The binder covers a patch of loops and strand on a peptidase C39 domain-containing protein from Comamonadaceae. The patch is rich in phenylalanine and other nonpolar side chains, with some charged residues among them.

Target: MIMELELPSLRNEIKSENAEGLPVKVRQQLKYDCGVACLAMASGKPYADARAVFVSAGLSVKRMKRPYASNFKELQKALNDAGVPSRRKHFRGWDSVGQAAILKVFVRNGDWHWVYAGRDRVFGLFVHDPATDLPTFEHFPEDVMCLDIAFYEPSGCFIHIEKDECNGCLG

Starting binder: QKMTDKEIAEELMRRFFGGRTIEELEASYEEAKAELAEVEASGSSGSDERRRRRRIRYLRIFIRAYKKLLKFLKRVEAQ

The predicted pose of the binder on its target:
């Protein structure tokens, strides 16, 4: 019998974007692999493929106490290896976050955590937090949502994803 | 430009909860409540107490959010 407290559903299917060209949310599978989930969301890859990029970068072995944890340099390298151009930008308020970004935020257990941020036509600026199912949005009816993006405290820098628009996906 | 509650619920489920049912979300809610009870019952001191307090605060926030989300989804389903 495999001892398991809770395991989020493993979604190893080929990742697809929704009708608005936004990534389907990817949950982290382990305690420290939020960067893997963010890579999957930024690249359009399934979780398993994103994790393989981290393995090839030595992040599963190099961090034996915190497997798959990553800092800015390591995550940006993984993004590049996955074909996703990115650059570091200063956080100057939520308006400075473009169409696609990965933010290092300080909210959970006193440790830094990676989250994906994007902009949705219906819900505005949103955060896909790999650690939870909860929707987090910039603008949402109060009787539906308990969290807004102010719950997350971004660090002074974030990773801007240089995402190209496709002719059939965006206007 | 105002979406109805039904349209909001449908877009939420499709965009952010694809493949999940309301029953599965309820299960996650119950699991969070059970974890909170376990953490509240555990003892700790020093730096472990600060981590425990942060975990409790985190769980309470997310439990409240799950409750509001579930209340909304069930109300829309009943219409």
């Amino acid at each position: 019998m495999i001892m398991e407290l809770e395991l989020p559903s493993l979604r190893n299917e080929i990742k697809s974007e929704n009708a608005e060209g936004l990534p389907v949310k990817v949950r982290q599978q382990l305690k420290y692999d939020c960067g893997v989930a963010c890579l999957a969301m930024a690249s359009g890859k399934p979780y398993a493929d994103a994790r393989a990029v981290f393995v090839s970068a030595g992040l599963s072995v190099k961090r034996m106490k915190r497997p798959y944890a990553s800092n800015f340099k390591e995550l940006q390298k993984a993004l590049n290896d996955a074909g996703v151009p990115s650059r570091r930008k200063h956080f100057r308020g939520w308006d400075s976050v473009g169409q696609a970004a990965i933010l290092k935020v300080f909210v959970r257990n006193g440790d830094w955590h990676w989250v994906y941020a994007g902009r949705d036509r219906v819900f505005g600026l949103f955060v896909h937090d790999p650690a939870t199912d909860l929707p987090t949005f910039e603008h949402f009816p109060e009787d539906v949502m308990c969290l807004d993006i102010a719950f997350y405290e971004p660090s002074g820098c974030f990773i801007h994803i240089e995402k190209d628009e496709c002719n059939g996906c965006l206007g | 430009q105002k979406m109805t509650d039904k349209e909001i619920a449908e877009e939420l489920m499709r965009r952010f909860f694809g493949g999940r049912t309301i029953e599965e979300l309820e299960a996650s809610y119950e699991e969070a409540k059970a974890e909170l009870a376990e953490v509240e019952a555990s003892g700790s001191s020093g730096s472990d107490e600060r981590r425990r307090r942060r975990r409790i605060r985190y769980l309470r926030i997310f439990i409240r959010a799950y409750k509001k989300l579930l209340k909304f989804l069930k109300r829309v389903e009943a219409q």

The binder is a three-helix miniprotein of 79 residues. Each step makes mutations in the reference, the best binder so far, and is compared with it. All structures and outcomes here are a model's predictions, plausible but untested by experiment.

## Step 1: position 69

Q: The binder's L69, in helix 3, grazes the target's P135 and V144. What does L69E do?

A: It is computed to be highly unfavorable, and the model finds no convincing placement for the binder. A charge probably sits poorly beside these nonpolar residues.

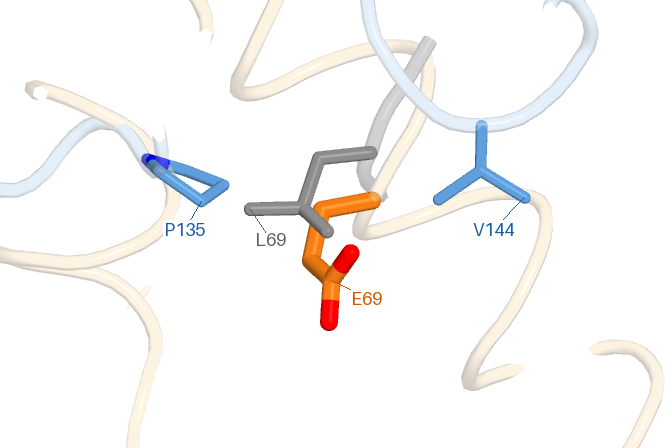
L69E laid onto the earlier pose near target P135 and V144, with the old side chain gray, the new one orange and target residues blue. These views use one predicted model apiece and draw its polar contacts as dashes; some don't hold up in repeat predictions, and the text doesn't count them.

## Step 2: position 25

Q: The binder's L25, in helix 2, has no lasting contact with the target. How does L25V fare?

A: The variant is expected to be a stronger binder and becomes the reference. Valine makes no lasting contact either, but the pose shifts: binder L12 trades target F123 for P135, and binder Y66 reaches target D133. The effect seems indirect.

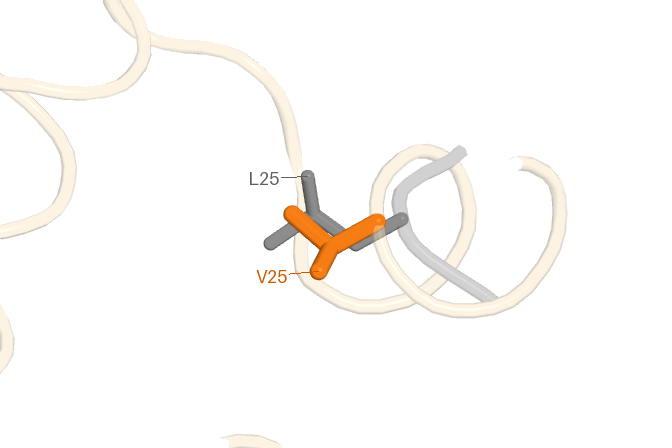
L25V, with the old binder laid onto the new pose and no target residue close enough to draw.

## Step 3: positions 8 and 12

Q: In helix 1, binder I8 rests on target F140 and P141, and binder L12 on target P135, F137 and F140. What follows from I8L/L12I?

A: The swap is computed to be favorable and is carried forward. Both new side chains meet target F123, while L8 keeps target P141 and I12 keeps target F137. With the chemistry unchanged, shape is the likely cause, though neither mutation can be credited alone.

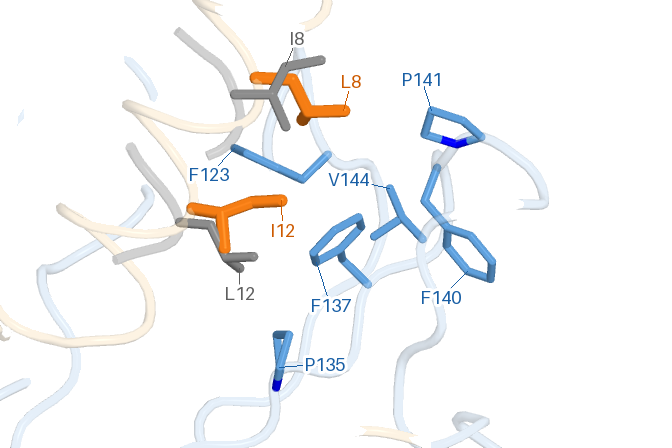
I8L/L12I among target F123, P135, F137, F140, P141 and V144.

## Step 4: positions 1 and 16

Q: Binder Q1 has no steady partner, while binder F16, in helix 1, lies against target F123, F126, H128, P135 and F137. What about Q1D/F16A?

A: A much weaker binder is expected. D1 stays free, A16 retains only target P135 and F137, and the pose moves. Removing the ring probably leaves a gap in this aromatic cluster.

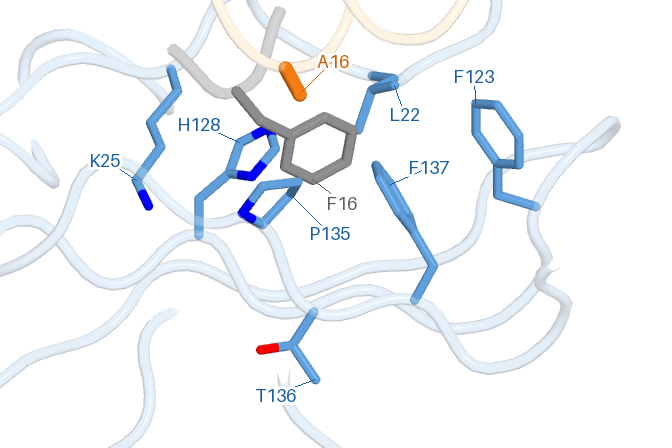
F16A with target F123, H128, P135 and F137.

## Step 5: positions 8 and 66

Q: Binder L8 touches target F123 and P141, and binder Y66, in helix 3, covers target D133 and L134. How does L8I/Y66A compare?

A: The pair is computed to be strongly unfavorable. I8 loses target F123 and A66 loses target D133, and either loss could be responsible.

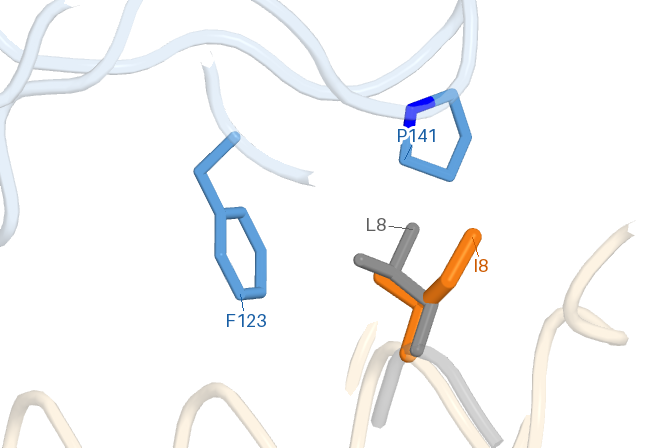
L8I beside target F123 and P141.

## Step 6: positions 11, 54, 68 and 75

Q: Binder E11 leans on target F123. In helix 3, binder R54 meets target R108, binder K68 meets target M145, and binder R75 forms a salt bridge with target D143. What does E11Q/R54E/K68Y/R75L do?

A: Predicted binding is about the same, so the reference stays. Q11 and Y68 keep the old partners, E54 forms a salt bridge with target R108, and L75 gives up the one with target D143. Gain and loss may cancel.

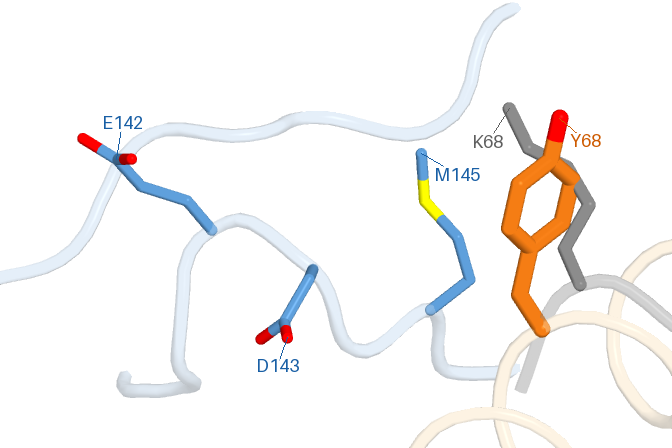
K68Y near target E142, D143 and M145.

## Step 7: positions 16 and 54

Q: Binder F16 sits in the target's aromatic cluster, and binder R54 lies against target R108. What happens with F16Y/R54F?

A: This is expected to be a far weaker binder, with no reliable pose. The cluster may lack room or a partner for tyrosine's hydroxyl, although R54F could contribute.

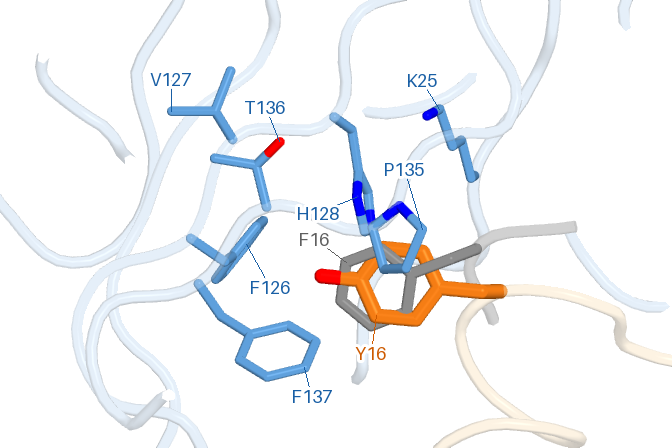
F16Y with target K25, F126, H128, P135 and F137.

## Step 8: positions 12, 21, 58 and 66

Q: Binder I12 touches target F123 and F137, and the binder's loop residue T21 has no steady contact. In helix 3, binder Y58 meets target R108 and F151, and binder Y66 meets target D133 and L134. How does I12L/T21S/Y58H/Y66K fare?

A: The set is computed to be very unfavorable. L12 exchanges target F123 for P135, S21 stays free, H58 only brushes target R108, and K66 keeps just target L134. Thinner packing by both tyrosine replacements is a plausible cause.

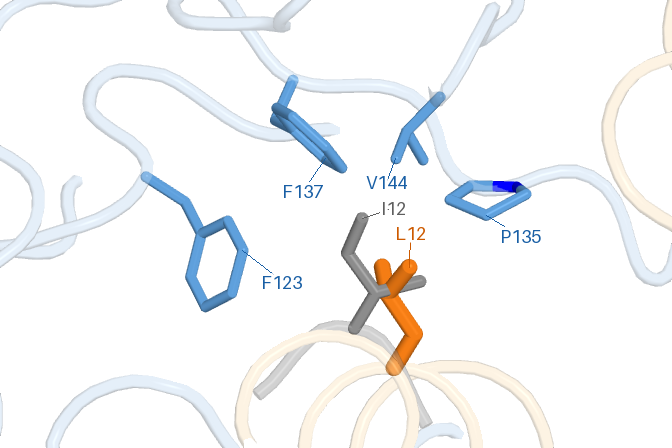
I12L near target F123, P135, F137 and V144.

## Step 9: positions 11, 51, 58 and 66

Q: Binder E11 touches target F123, binder R51 in helix 3 skims target N109, and the binder's Y58 and Y66 lie as before. What comes of E11W/R51T/Y58M/Y66G?

A: Much weaker binding is expected, and the model cannot place the binder with confidence. Both tyrosine rings are gone and glycine tends to destabilize helices, but the causes cannot be separated.

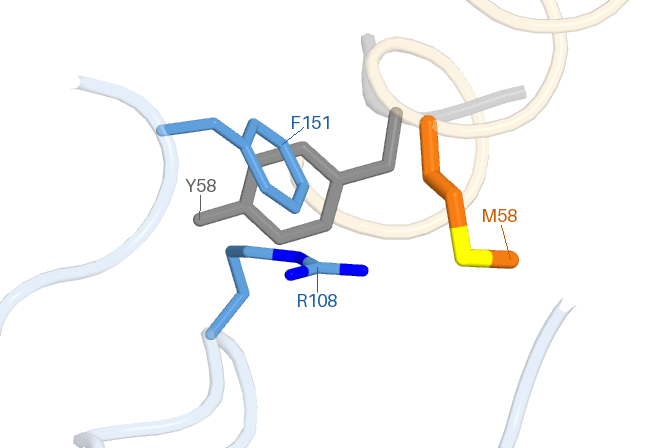
Y58M laid onto the earlier pose, near target R108 and F151.

## Step 10: positions 19 and 65

Q: The binder's loop residue G19 has no steady partner, and binder A65, in helix 3, touches target L134. What does G19Q/A65M do?

A: It is computed to be unfavorable. Q19 remains free and M65 still meets target L134, so the contacts offer no clear explanation.

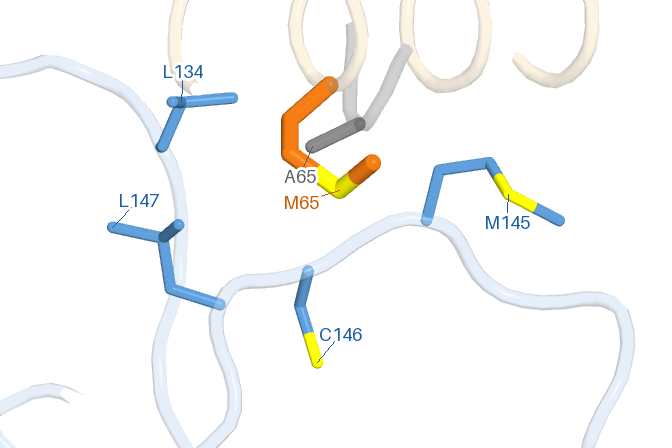
A65M with target L134, M145, C146 and L147.

## Step 11: position 66

Q: Binder Y66 covers target D133 and L134. How does Y66S fare by itself?

A: The result is expected to be a weaker binder. Serine hardly reaches target L134, and binder F62 loses target L147 and F151, although binder Y58 gains a hydrogen bond to target T132. The tyrosine appears to help seat its neighbor as well as making its own contacts.

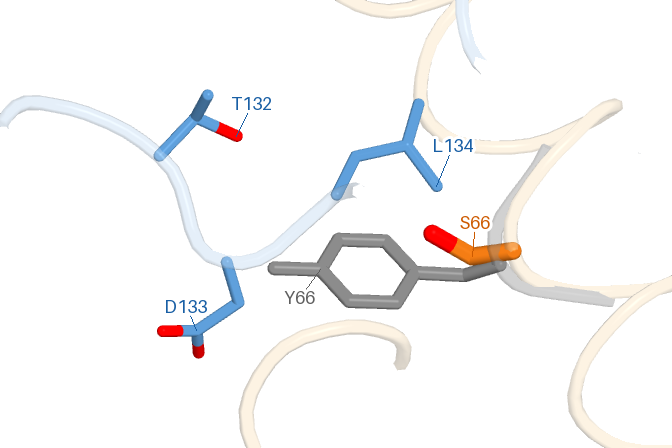
Y66S beside target T132, D133 and L134.

## Step 12: positions 51 and 68

Q: Binder R51 skims target N109, and binder K68 rests on target M145. What about R51E/K68R?

A: The change is computed to be unfavorable. E51 still skims target N109, while R68 only grazes target D143 and M145. Looser packing at 68 or the charge reversal at 51 may be the cost.

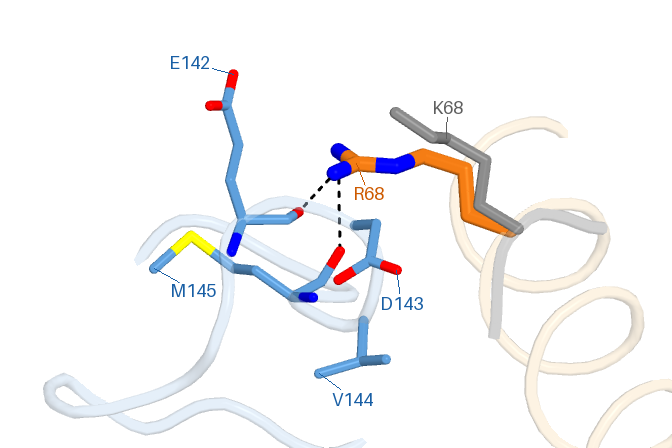
K68R near target E142, D143, V144 and M145.

## Step 13: positions 1, 11, 17 and 65

Q: Binder Q1 is free, binder E11 touches target F123, binder F17 in helix 1 meets target D133 and P135, and binder A65 touches target L134. What follows from Q1S/E11Q/F17L/A65N?

A: A stronger binder is expected, and this becomes the reference. S1 stays free, Q11 keeps target F123, L17 keeps only target D133, and N65 adds target M145. The binder's M3 and L8 also reach target F140, though L8 leaves target P141. The added packing may explain the gain, but no single mutation is isolated.

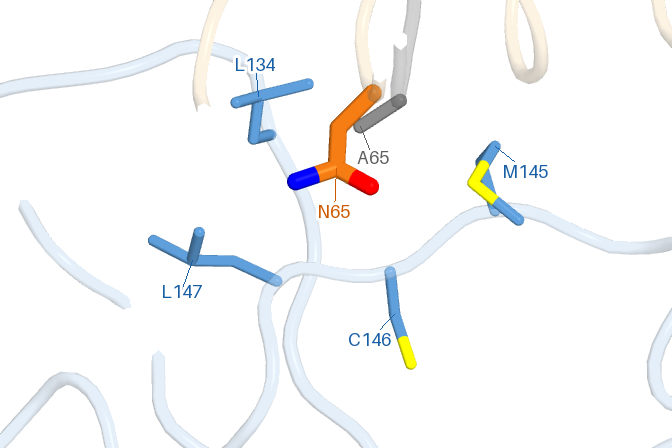
A65N with target L134, M145, C146 and L147.

## Step 14: positions 12, 20, 62 and 72

Q: Binder I12 touches target F137, and the binder's loop residue R20 forms a salt bridge with target D133 near the like-charged target R27. In helix 3, binder F62 lies on target L134, L147 and F151, and binder F72 on target V144. What does I12V/R20Q/F62S/F72V do?

A: It is computed to be heavily unfavorable. The pose shifts, V12 and V72 lose steady contact, S62 scarcely touches target L134, and Q20 holds target D133 by a hydrogen bond instead. Shrinking several nonpolar side chains together probably strips away too much packing.

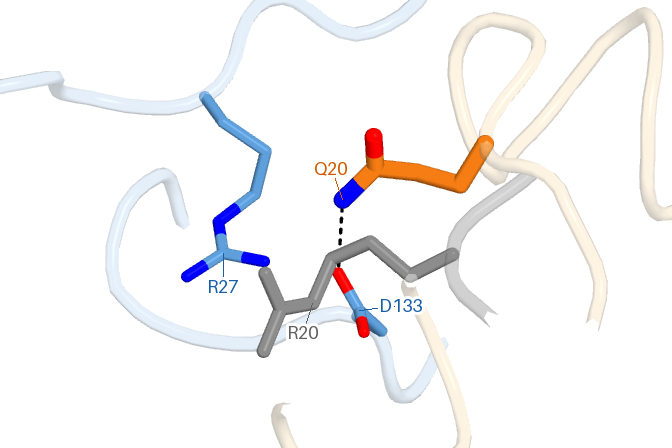
R20Q with target R27 and D133.

## Step 15: position 66

Q: In the current reference, binder Y66 lies on target D133 and L134 and also hydrogen-bonds to that aspartate. What does Y66S do here?

A: This time a far weaker binder is expected. Serine again just brushes target L134, and binder F62 again loses target L147 and F151. The lost hydrogen bond may explain why the penalty is larger than before.

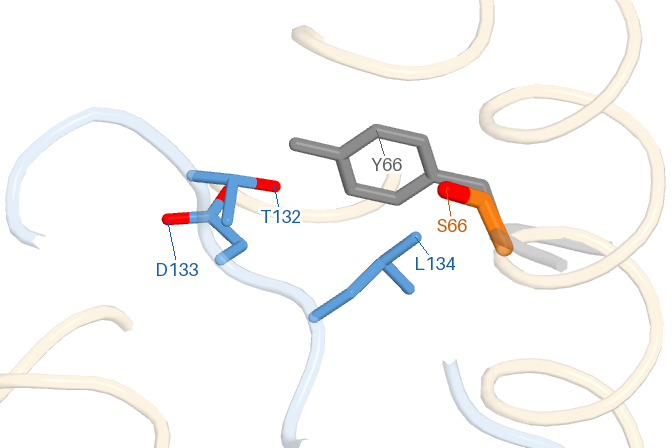
Y66S near target T132, D133 and L134.

## Step 16: position 16

Q: Binder F16 now nestles among target L22, F123, F126, H128, P135 and F137, with a backbone hydrogen bond to target K25. How does F16R fare?

A: The mutation is computed to be severely unfavorable, leaving no trustworthy pose. This largely nonpolar pocket probably cannot accommodate a charge. Together with the alanine and tyrosine variants, that suggests a close fit to phenylalanine.

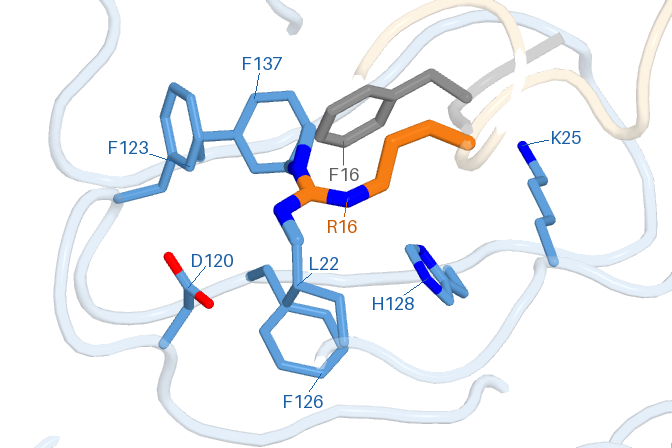
F16R among target L22, K25, F123, F126, H128 and F137.

## Step 17: positions 15 and 55

Q: Binder R15, in helix 1, rests on target L22, hydrogen-bonds to its backbone, and shares a backbone hydrogen bond with target K25. Binder R55, in helix 3, skims target N109. What about R15V/R55H?

A: Little change in binding is expected, and the reference stands. V15 loses the hydrogen bond to target L22 but keeps the packing and the backbone link to target K25, which needs no particular side chain. H55 meets target R108, and binder E35 gains a salt bridge there, perhaps compensating.

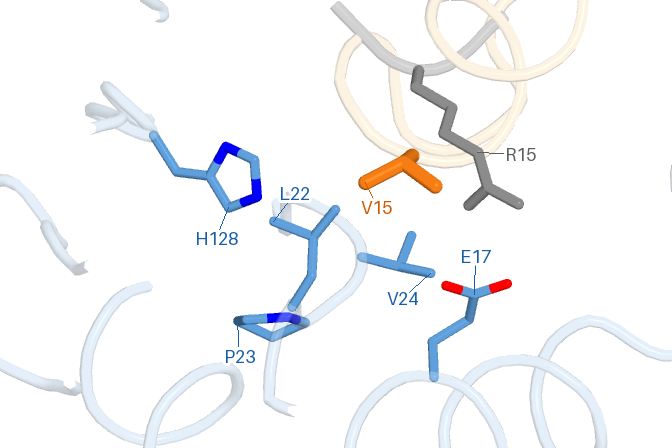
R15V with target L22, P23, V24 and H128.

## Step 18: positions 12 and 66

Q: Binder I12 touches target F137, and binder Y66 holds target D133 and L134. What comes of I12M/Y66N?

A: The pair is computed to be strongly unfavorable. M12 adds target P135 and F140, but N66 loses target D133, and binder D5 comes near the like-charged target E142. Losing the tyrosine is a likely cause, given the serine results.

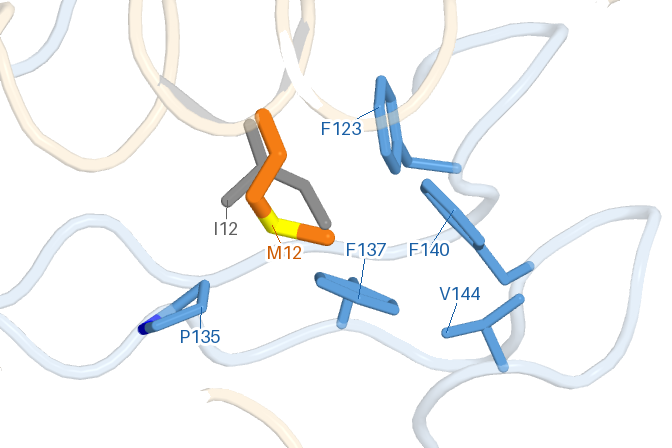
I12M among target F123, P135, F137, F140 and V144.

## The final design

The best design is the reference from step 13, carrying Q1S/I8L/E11Q/L12I/F17L/L25V/A65N. It has a confidently predicted interface and is expected to be a much stronger binder than the start.

Final binder: SKMTDKELAEQIMRRFLGGRTIEEVEASYEEAKAELAEVEASGSSGSDERRRRRRIRYLRIFIRNYKKLLKFLKRVEAQ

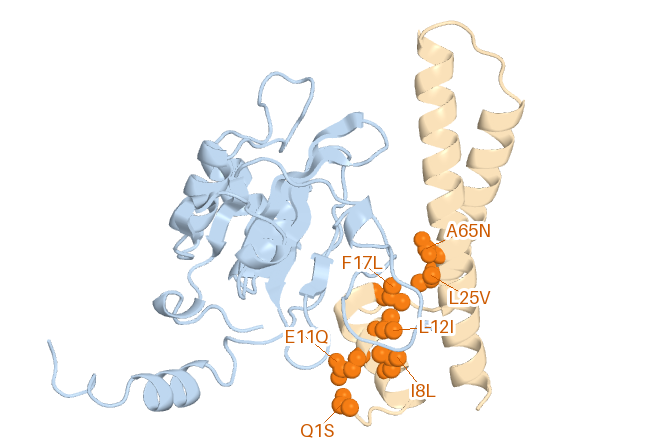
The final complex, with the target pale blue, the binder pale orange and side chains that differ from the start as orange spheres.

Against this target, the predictions favor nonpolar packing from helices 1 and 3, with polar links to target D133. The clearest preferences are phenylalanine at binder position 16, in the pocket around target F123, F126, H128 and F137, and tyrosine at binder position 66, over target D133 and L134. Every variant replacing either is computed to be unfavorable.

With support only from combined mutations, the predictions also favor leucine at binder position 8 and isoleucine at 12, against the target's phenylalanines, and aromatic rings at binder positions 58, 62 and 72, against target F151, L147 and V144. Binder R20 supplies a salt bridge to target D133, while binder positions 11, 15, 54 and 55 appear more tolerant. The changes to avoid are a positive charge at binder position 16, a negative one at 69, and smaller side chains in place of the rings at 16 and 66.